Designing a nanobody against a Salmonella aminoglycoside-resistance protein

The target is an aminoglycoside-resistance protein from Salmonella enterica, or possibly one domain of it.

Target sequence: MAQLLKALRYPLDLWQSTADVQGDEYHIVLTLARIWYTLSTGRFTSKDAAADWLLPQLPEEYAATLRAAQREYLGLEQQDWHILLPAVVRFVDFAKAHIPTQFT

The site is a group of helices and the loops beside them. The binder is a 115-residue nanobody, numbered sequentially along its chain rather than by an antibody scheme.

Starting binder: QVQLQESGGGLVQPGGSLRLSCAASGSTDDLFAMGWYRQPPGKQREWVATITSDGTILYADSVKGRFAISRDNAKNTVYLQMNDLKPEDTAVYYCNALTVRDESWGQGTQVTVSS

Folding the sequences together gives this model.
Amino acid sequence: MAQLLKALRYPLDLWQSTADVQGDEYHIVLTLARIWYTLSTGRFTSKDAAADWLLPQLPEEYAATLRAAQREYLGLEQQDWHILLPAVVRFVDFAKAHIPTQFT
Amino acid sequence: QVQLQESGGGLVQPGGSLRLSCAASGSTDDLFAMGWYRQPPGKQREWVATITSDGTILYADSVKGRFAISRDNAKNTVYLQMNDLKPEDTAVYYCNALTVRDESWGQGTQVTVSS
């Protein structure tokens, strides 16, 4: 579990600036949801199911960003990620502050 | 990109066994986990088992004690040994591979447990 914790949290150190997320916006948002799910539950799930789990727990600003990413991933909607990029950066900062540091 | 090739699905009687295989190829350097999901008829895809690159193994409650995930010496191939199969284990089984930034899915292999 300690080695899994390290592997799950490692990407959080990679995504620090706008340049780190640009071009991979919805993949990064959904990966954060998946990391959050696994650290919170001790289980694995797909990116879209992790988003379903996380959406009711987020303030609406961040829920809107996650919903947009999930809809793009599922092929239900194409998003304009260059317009959404500031919202993605805020989501990343929020997730880094709130994703558990240990398995719960 | 990681490509996944599944095999080993088929038809089996209740109480029987099957072994699924999944080989990963392509950009495998930052894989940290491989695992299995399944989608029963008319239901959502559900997690079954995961093995991490450091050898940690996790199972869904519904398969503990009956299924065993393992990795061979090449470490880019995982297996799912399924024992004591029940009709409710009938599903398309999908291999999944996790990297730091993304996930990859196989095309699925059908497992049918007929009574």

All structures and outcomes here are computed, not measured, and real binding may differ. Each variant makes one substitution in the baseline, the best design so far.

Variant 1. Q: Is this binder improved by changing phenylalanine 32 to tryptophan, in CDR1? A: It appears not; predicted binding stays about the same. Phe32 rests against the target's Ala7 and Leu8. The larger ring keeps both and reaches Leu4 and Phe44, but the binder's Thr52 loses touch with Leu4, so gain and loss may cancel. The baseline keeps Phe32.

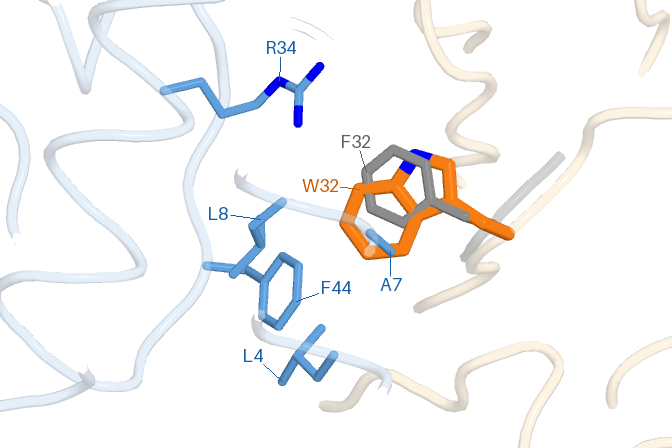
Phenylalanine 32 to tryptophan, with the old side chain gray, the new one orange, and the target's Leu4, Ala7, Leu8, Arg34 and Phe44 blue. These views use one predicted model apiece and draw its polar contacts as dashes; the text counts only contacts that most of the models share.

Variant 2. Q: Phenylalanine 32 to asparagine: keep or toss? A: Toss; predicted binding worsens sharply. The model can no longer place the binder reliably. A small polar amide is probably a poor cover for the target's nonpolar Ala7 and Leu8, where the ring lay.

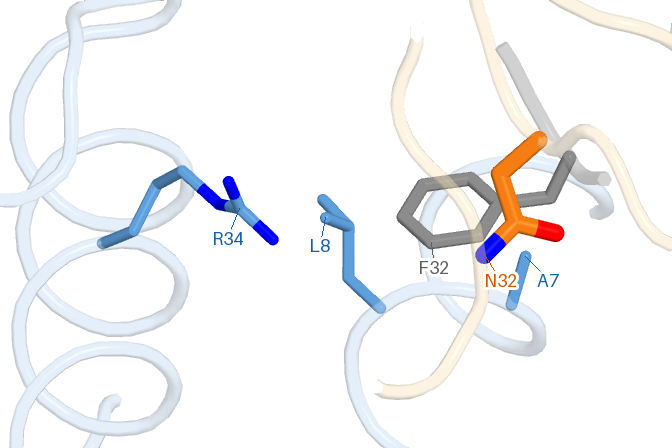
Phenylalanine 32 to asparagine, with the target's Ala7, Leu8 and Arg34.

Variant 3. Q: Is phenylalanine 32 to tyrosine worth making? A: Probably, yes; a gain in binding is predicted. Tyr32 holds the target's Ala7 and Leu8 and adds Leu4. Elsewhere, the binder's Asp54 gains a hydrogen bond to the Met1 backbone, Val100 meets Ala7, and Glu103 forms a salt bridge with Arg34, although Arg101 loses its bridge to Asp24. Tyrosine preserves the aromatic face, and the benefit may come partly from how the neighboring loops settle. Tyr32 joins the baseline.

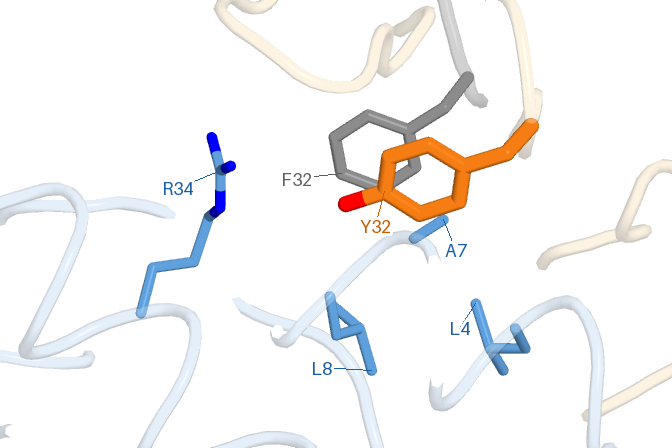
Phenylalanine 32 to tyrosine, with the target's Leu4, Ala7, Leu8 and Arg34.

Variant 4. Q: Is valine 100 to phenylalanine, in CDR3, an upgrade? A: More of a sidegrade, by the prediction. Val100 touches the target's Ala7, Tyr10 and Pro11, while the ring keeps the first two and loses Pro11. Either nonpolar side chain seems acceptable, and the extra bulk buys nothing. Val100 stays.

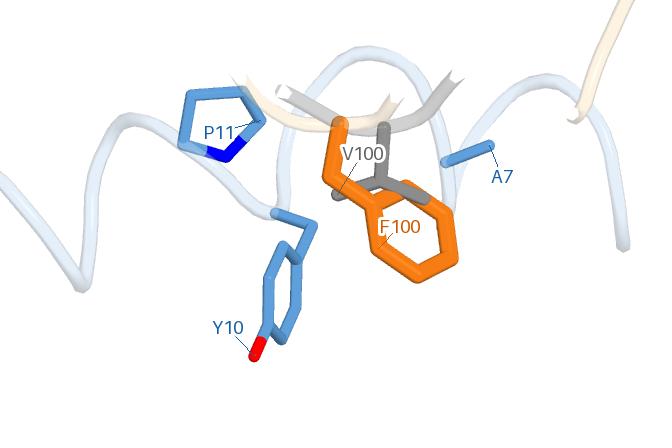
Valine 100 to phenylalanine, with the target's Ala7, Tyr10 and Pro11.

Variant 5. Q: How does leucine 58 to lysine, in CDR2, affect the bound state? A: It is predicted to be destabilized. Leu58 lies against the target's Phe44, whereas lysine only grazes that ring and Gly42. A flexible chain with a charged tip probably makes a poorer partner for this nonpolar surface. Leu58 stays.

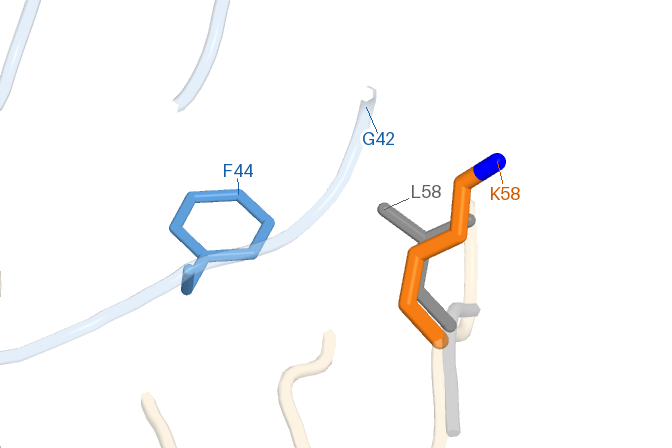
Leucine 58 to lysine, with the target's Gly42 and Phe44.

Variant 6. Q: Is the binder improved by changing leucine 58 to histidine? A: It appears not; predicted binding falls steeply. No dependable arrangement of the complex emerges. Histidine has a ring, but a polar one, so together with lysine it suggests that the target's Phe44 prefers a hydrocarbon neighbor here. The baseline is unchanged.

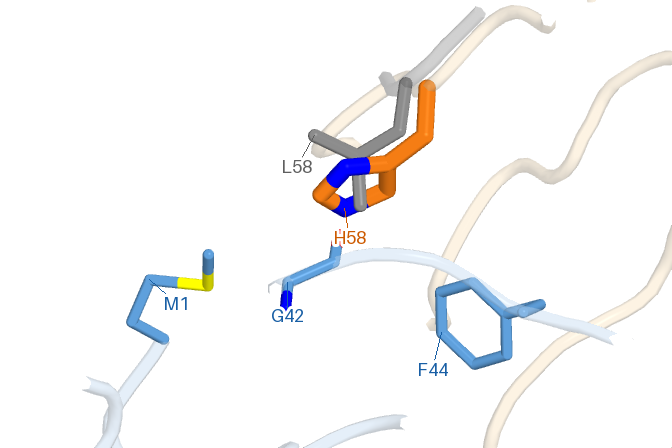
Leucine 58 to histidine, with the target's Met1, Gly42 and Phe44.

Variant 7. Q: Tyrosine 32 to arginine: keep or toss? A: Toss; binding is expected to be much weaker. The ring that covered the target's Leu4, Ala7 and Leu8 is gone, and the binder's placement becomes uncertain. Arginine brings a positive charge to a nonpolar patch near the target's own Arg34. As with asparagine, the likely lesson is that this position needs an aromatic face.

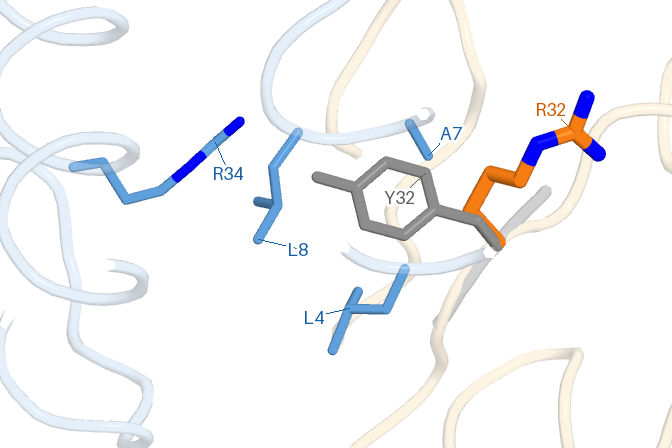
Tyrosine 32 to arginine, laid onto the baseline's pose, with the target's Leu4, Ala7, Leu8 and Arg34.

Variant 8. Q: Is aspartate 54 to asparagine, in CDR2, worth making? A: Probably not; a large drop in binding is predicted. Both residues touch the target's Gln3, but only aspartate hydrogen-bonds to the Met1 backbone. The binder's Thr56 also leaves Met1, and Tyr32 leaves Leu4 and Ala7. New polar links from Tyr32 to Arg34, Arg101 to Asp24 and Glu103 to the Lys47 backbone do not make up for this. The two side chains are similar in shape, which points to the charge: carboxylates often suit the start of a helix. Asp54 stays.

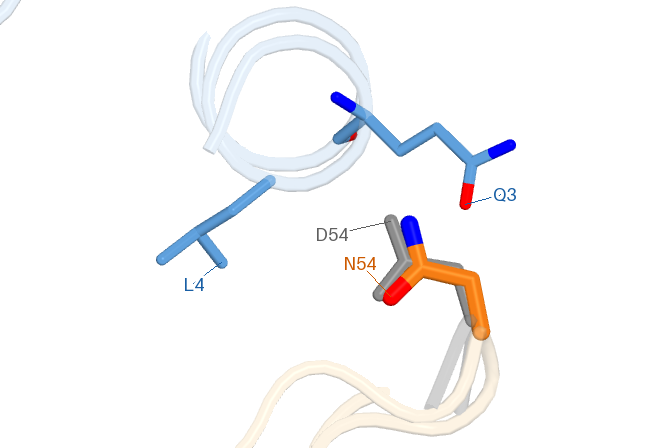
Aspartate 54 to asparagine, with the old binder laid onto the new pose beside the target's Gln3 and Leu4.

Variant 9. Q: Is threonine 50 to phenylalanine, in CDR2, an upgrade? A: No, a major predicted downgrade. Thr50 already sits against the target's Phe44, and with a ring in its place the model finds no convincing way to dock the binder. There may simply be too little room, though without a trustworthy structure that remains a guess. Thr50 stays.

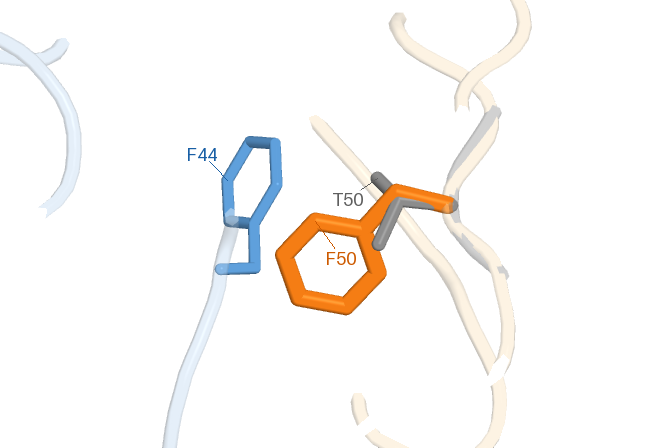
Threonine 50 to phenylalanine, laid onto the baseline's pose, with the target's Phe44.

Variant 10. Q: What does aspartate 54 to leucine do to the bound state? A: It is expected to destabilize it. Leucine still touches the target's Gln3, but its side chain cannot hydrogen-bond to Met1. The binder's Tyr32, Thr56 and Val100 lose contact with Leu4, Met1 and Ala7 respectively, while Arg101 regains Asp24. Both neutral replacements thus argue for keeping the carboxylate, although the contacts do not explain why leucine costs less than asparagine.

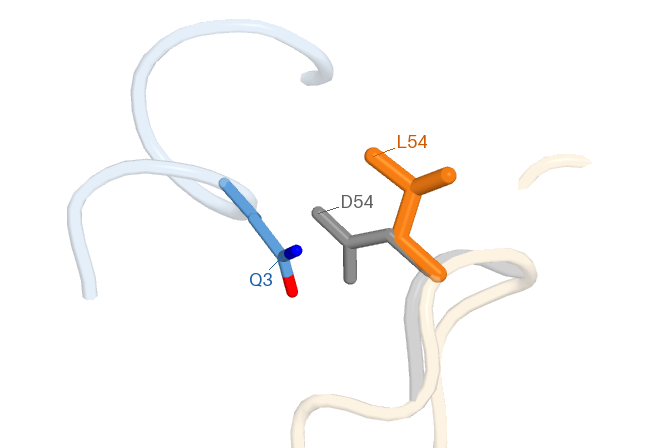
Aspartate 54 to leucine, with the old binder laid onto the new pose beside the target's Gln3.

Variant 11. Q: Is the binder improved by changing glutamate 103 to leucine, in CDR3? A: It appears not; predicted binding is far worse. Glu103 forms a salt bridge with the target's Arg34, and with leucine the model cannot settle on a binding position. Arg34 and nearby Lys47 are both positive, so a nonpolar side chain probably leaves them short of a partner. Glu103 stays.

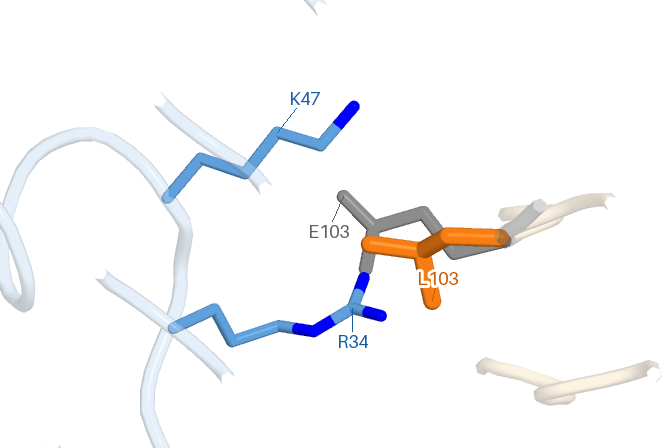
Glutamate 103 to leucine, laid onto the baseline's pose, with the target's Arg34 and Lys47.

Variant 12. Q: Leucine 98 to tryptophan, in CDR3: keep or toss? A: Toss; predicted binding worsens. Leu98 touches the target's Phe44, and tryptophan adds Leu8 and Arg34. The binder's Val100 backbone also bonds to Thr31, and Arg101 pairs with Asp24. However, Asp54 and Thr56 let go of Met1, and Val100 lets go of Ala7. The bulky ring may gain its contacts by nudging the binder away from the target's first helix.

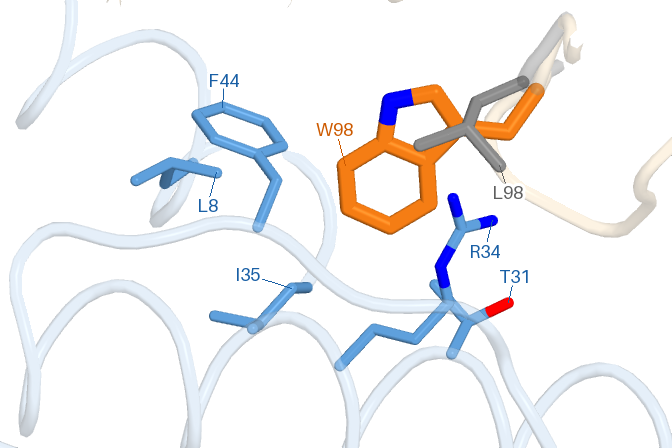
Leucine 98 to tryptophan, with the old binder laid onto the new pose beside the target's Leu8, Thr31, Arg34, Ile35 and Phe44.

Variant 13. Q: Is leucine 58 to phenylalanine worth making? A: Probably, yes; stronger binding is predicted. Where leucine rested on the target's Phe44, the ring extends to Met1 and Leu4 too, and the binder's Tyr32 gains a hydrogen bond to Arg34. Unlike lysine or histidine, phenylalanine offers a broad, wholly nonpolar surface, which seems to let it span the first helix and the Phe44 loop. Phe58 joins Tyr32 in the baseline.

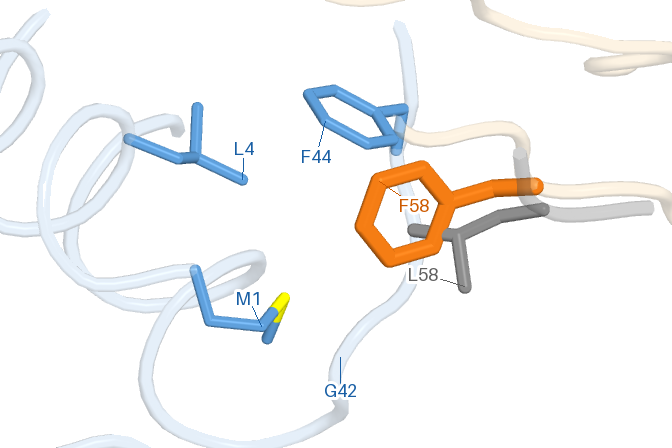
Leucine 58 to phenylalanine, with the target's Met1, Leu4, Gly42 and Phe44.

Variant 14. Q: Is leucine 98 to glutamate an upgrade? A: Yes, a large predicted upgrade. Glutamate gives up the target's Phe44 and forms salt bridges with both Arg34 and Lys47. The binder shifts: its Tyr32 leaves Leu4, Ala7 and Arg34 to meet Pro11 and hydrogen-bond to the Leu8 backbone, and framework residue Trp47 comes against Thr45. A carboxylate probably satisfies the two positive charges as neither leucine nor tryptophan can, though the shift may contribute too. Glu98 enters the baseline.

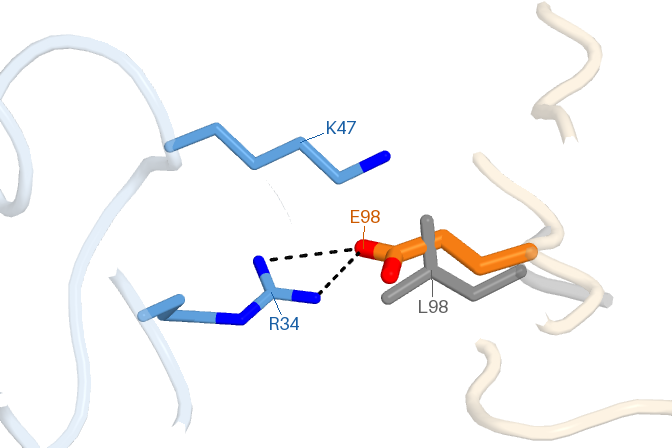
Leucine 98 to glutamate, with the old binder laid onto the new pose beside the target's Arg34 and Lys47.

Variant 15. Q: How does threonine 56 to valine, in CDR2, affect the bound state? A: It is strongly destabilized in the prediction. Valine swaps a hydroxyl for a methyl and touches the target's Leu4 just as threonine does. The loss shows up at the binder's Tyr32, which parts from Leu8 and Pro11 and loses its backbone hydrogen bond. The hydroxyl may help hold the loops in position, but the local contacts do not explain the effect. Thr56 stays.

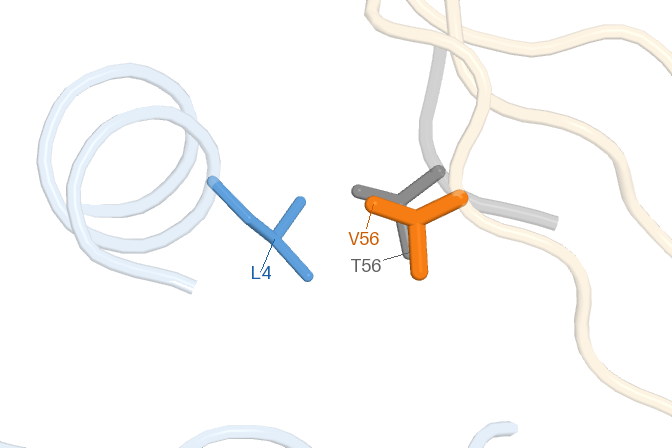
Threonine 56 to valine, with the target's Leu4.

Variant 16. Q: Is the binder improved by changing aspartate 102 to tyrosine, in CDR3? A: It appears not; little change in binding is predicted. Asp102 paired with the target's Lys47 in the starting design, but now it only brushes His27, and so does tyrosine. With so little contact, neither charge nor size seems to matter much. Asp102 stays.

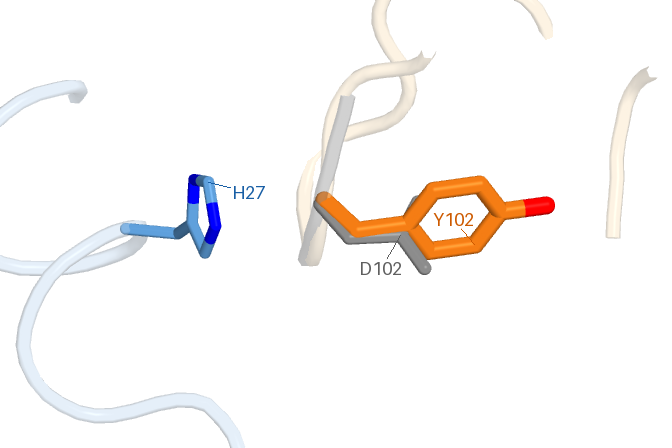
Aspartate 102 to tyrosine, with the target's His27.

Variant 17. Q: Phenylalanine 58 to tyrosine: keep or toss? A: Toss; binding is expected to weaken. Phe58 lies against the target's Leu4 and Phe44. Tyrosine keeps Phe44 but trades Leu4 for Arg43, and the binder's Asp54 loses contact with Gln3. The added hydroxyl apparently steers the ring away from the helix, consistent with the dislike of polar groups seen at this position.

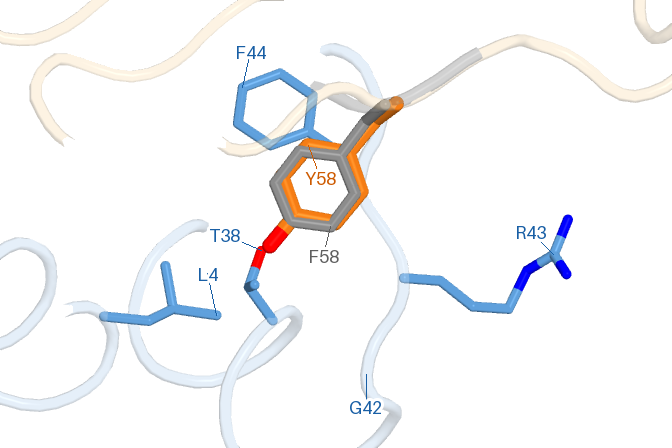
Phenylalanine 58 to tyrosine, with the target's Leu4, Thr38, Gly42, Arg43 and Phe44.

The best design overall is variant 14, which carries phenylalanine 32 to tyrosine, leucine 58 to phenylalanine and leucine 98 to glutamate. It is predicted to bind far better than the starting design, and its interface is modelled with confidence.

Final binder: QVQLQESGGGLVQPGGSLRLSCAASGSTDDLYAMGWYRQPPGKQREWVATITSDGTIFYADSVKGRFAISRDNAKNTVYLQMNDLKPEDTAVYYCNAETVRDESWGQGTQVTVSS

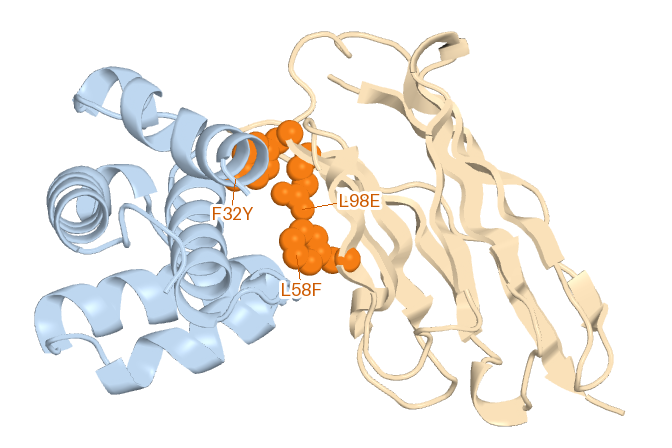
The final complex, with the target pale blue, the binder pale orange, and the side chains that differ from the start as orange spheres.

What does this target want from a binder? On its nonpolar surfaces, the predictions favor aromatic rings: tyrosine at binder position 32, against the target's Leu8 and Pro11, and phenylalanine at 58, spanning Leu4 and Phe44. Around the target's Arg34 and Lys47 they favor negative charge, with the binder's Glu98 pairing with both and Glu103 ending up bridged to Lys47 and hydrogen-bonded to Tyr73. They also favor aspartate at 54, by the start of the first helix, and threonine at 50 and 56.

The binder's framework adds Trp47 against the target's Phe44 loop and Asp61 paired with Arg43, while CDR3 adds Arg101 paired with Asp24, though none of these three is tested by substitution. Positions 100 and 102 accept an aromatic ring without predicted benefit.

The predictions argue against asparagine or arginine at 32, polar or charged groups at 58, large rings at 50 or 98, removing the acids at 54 or 103, and removing the hydroxyl at 56. They favor matching each side chain to the chemistry it faces over simply adding contacts.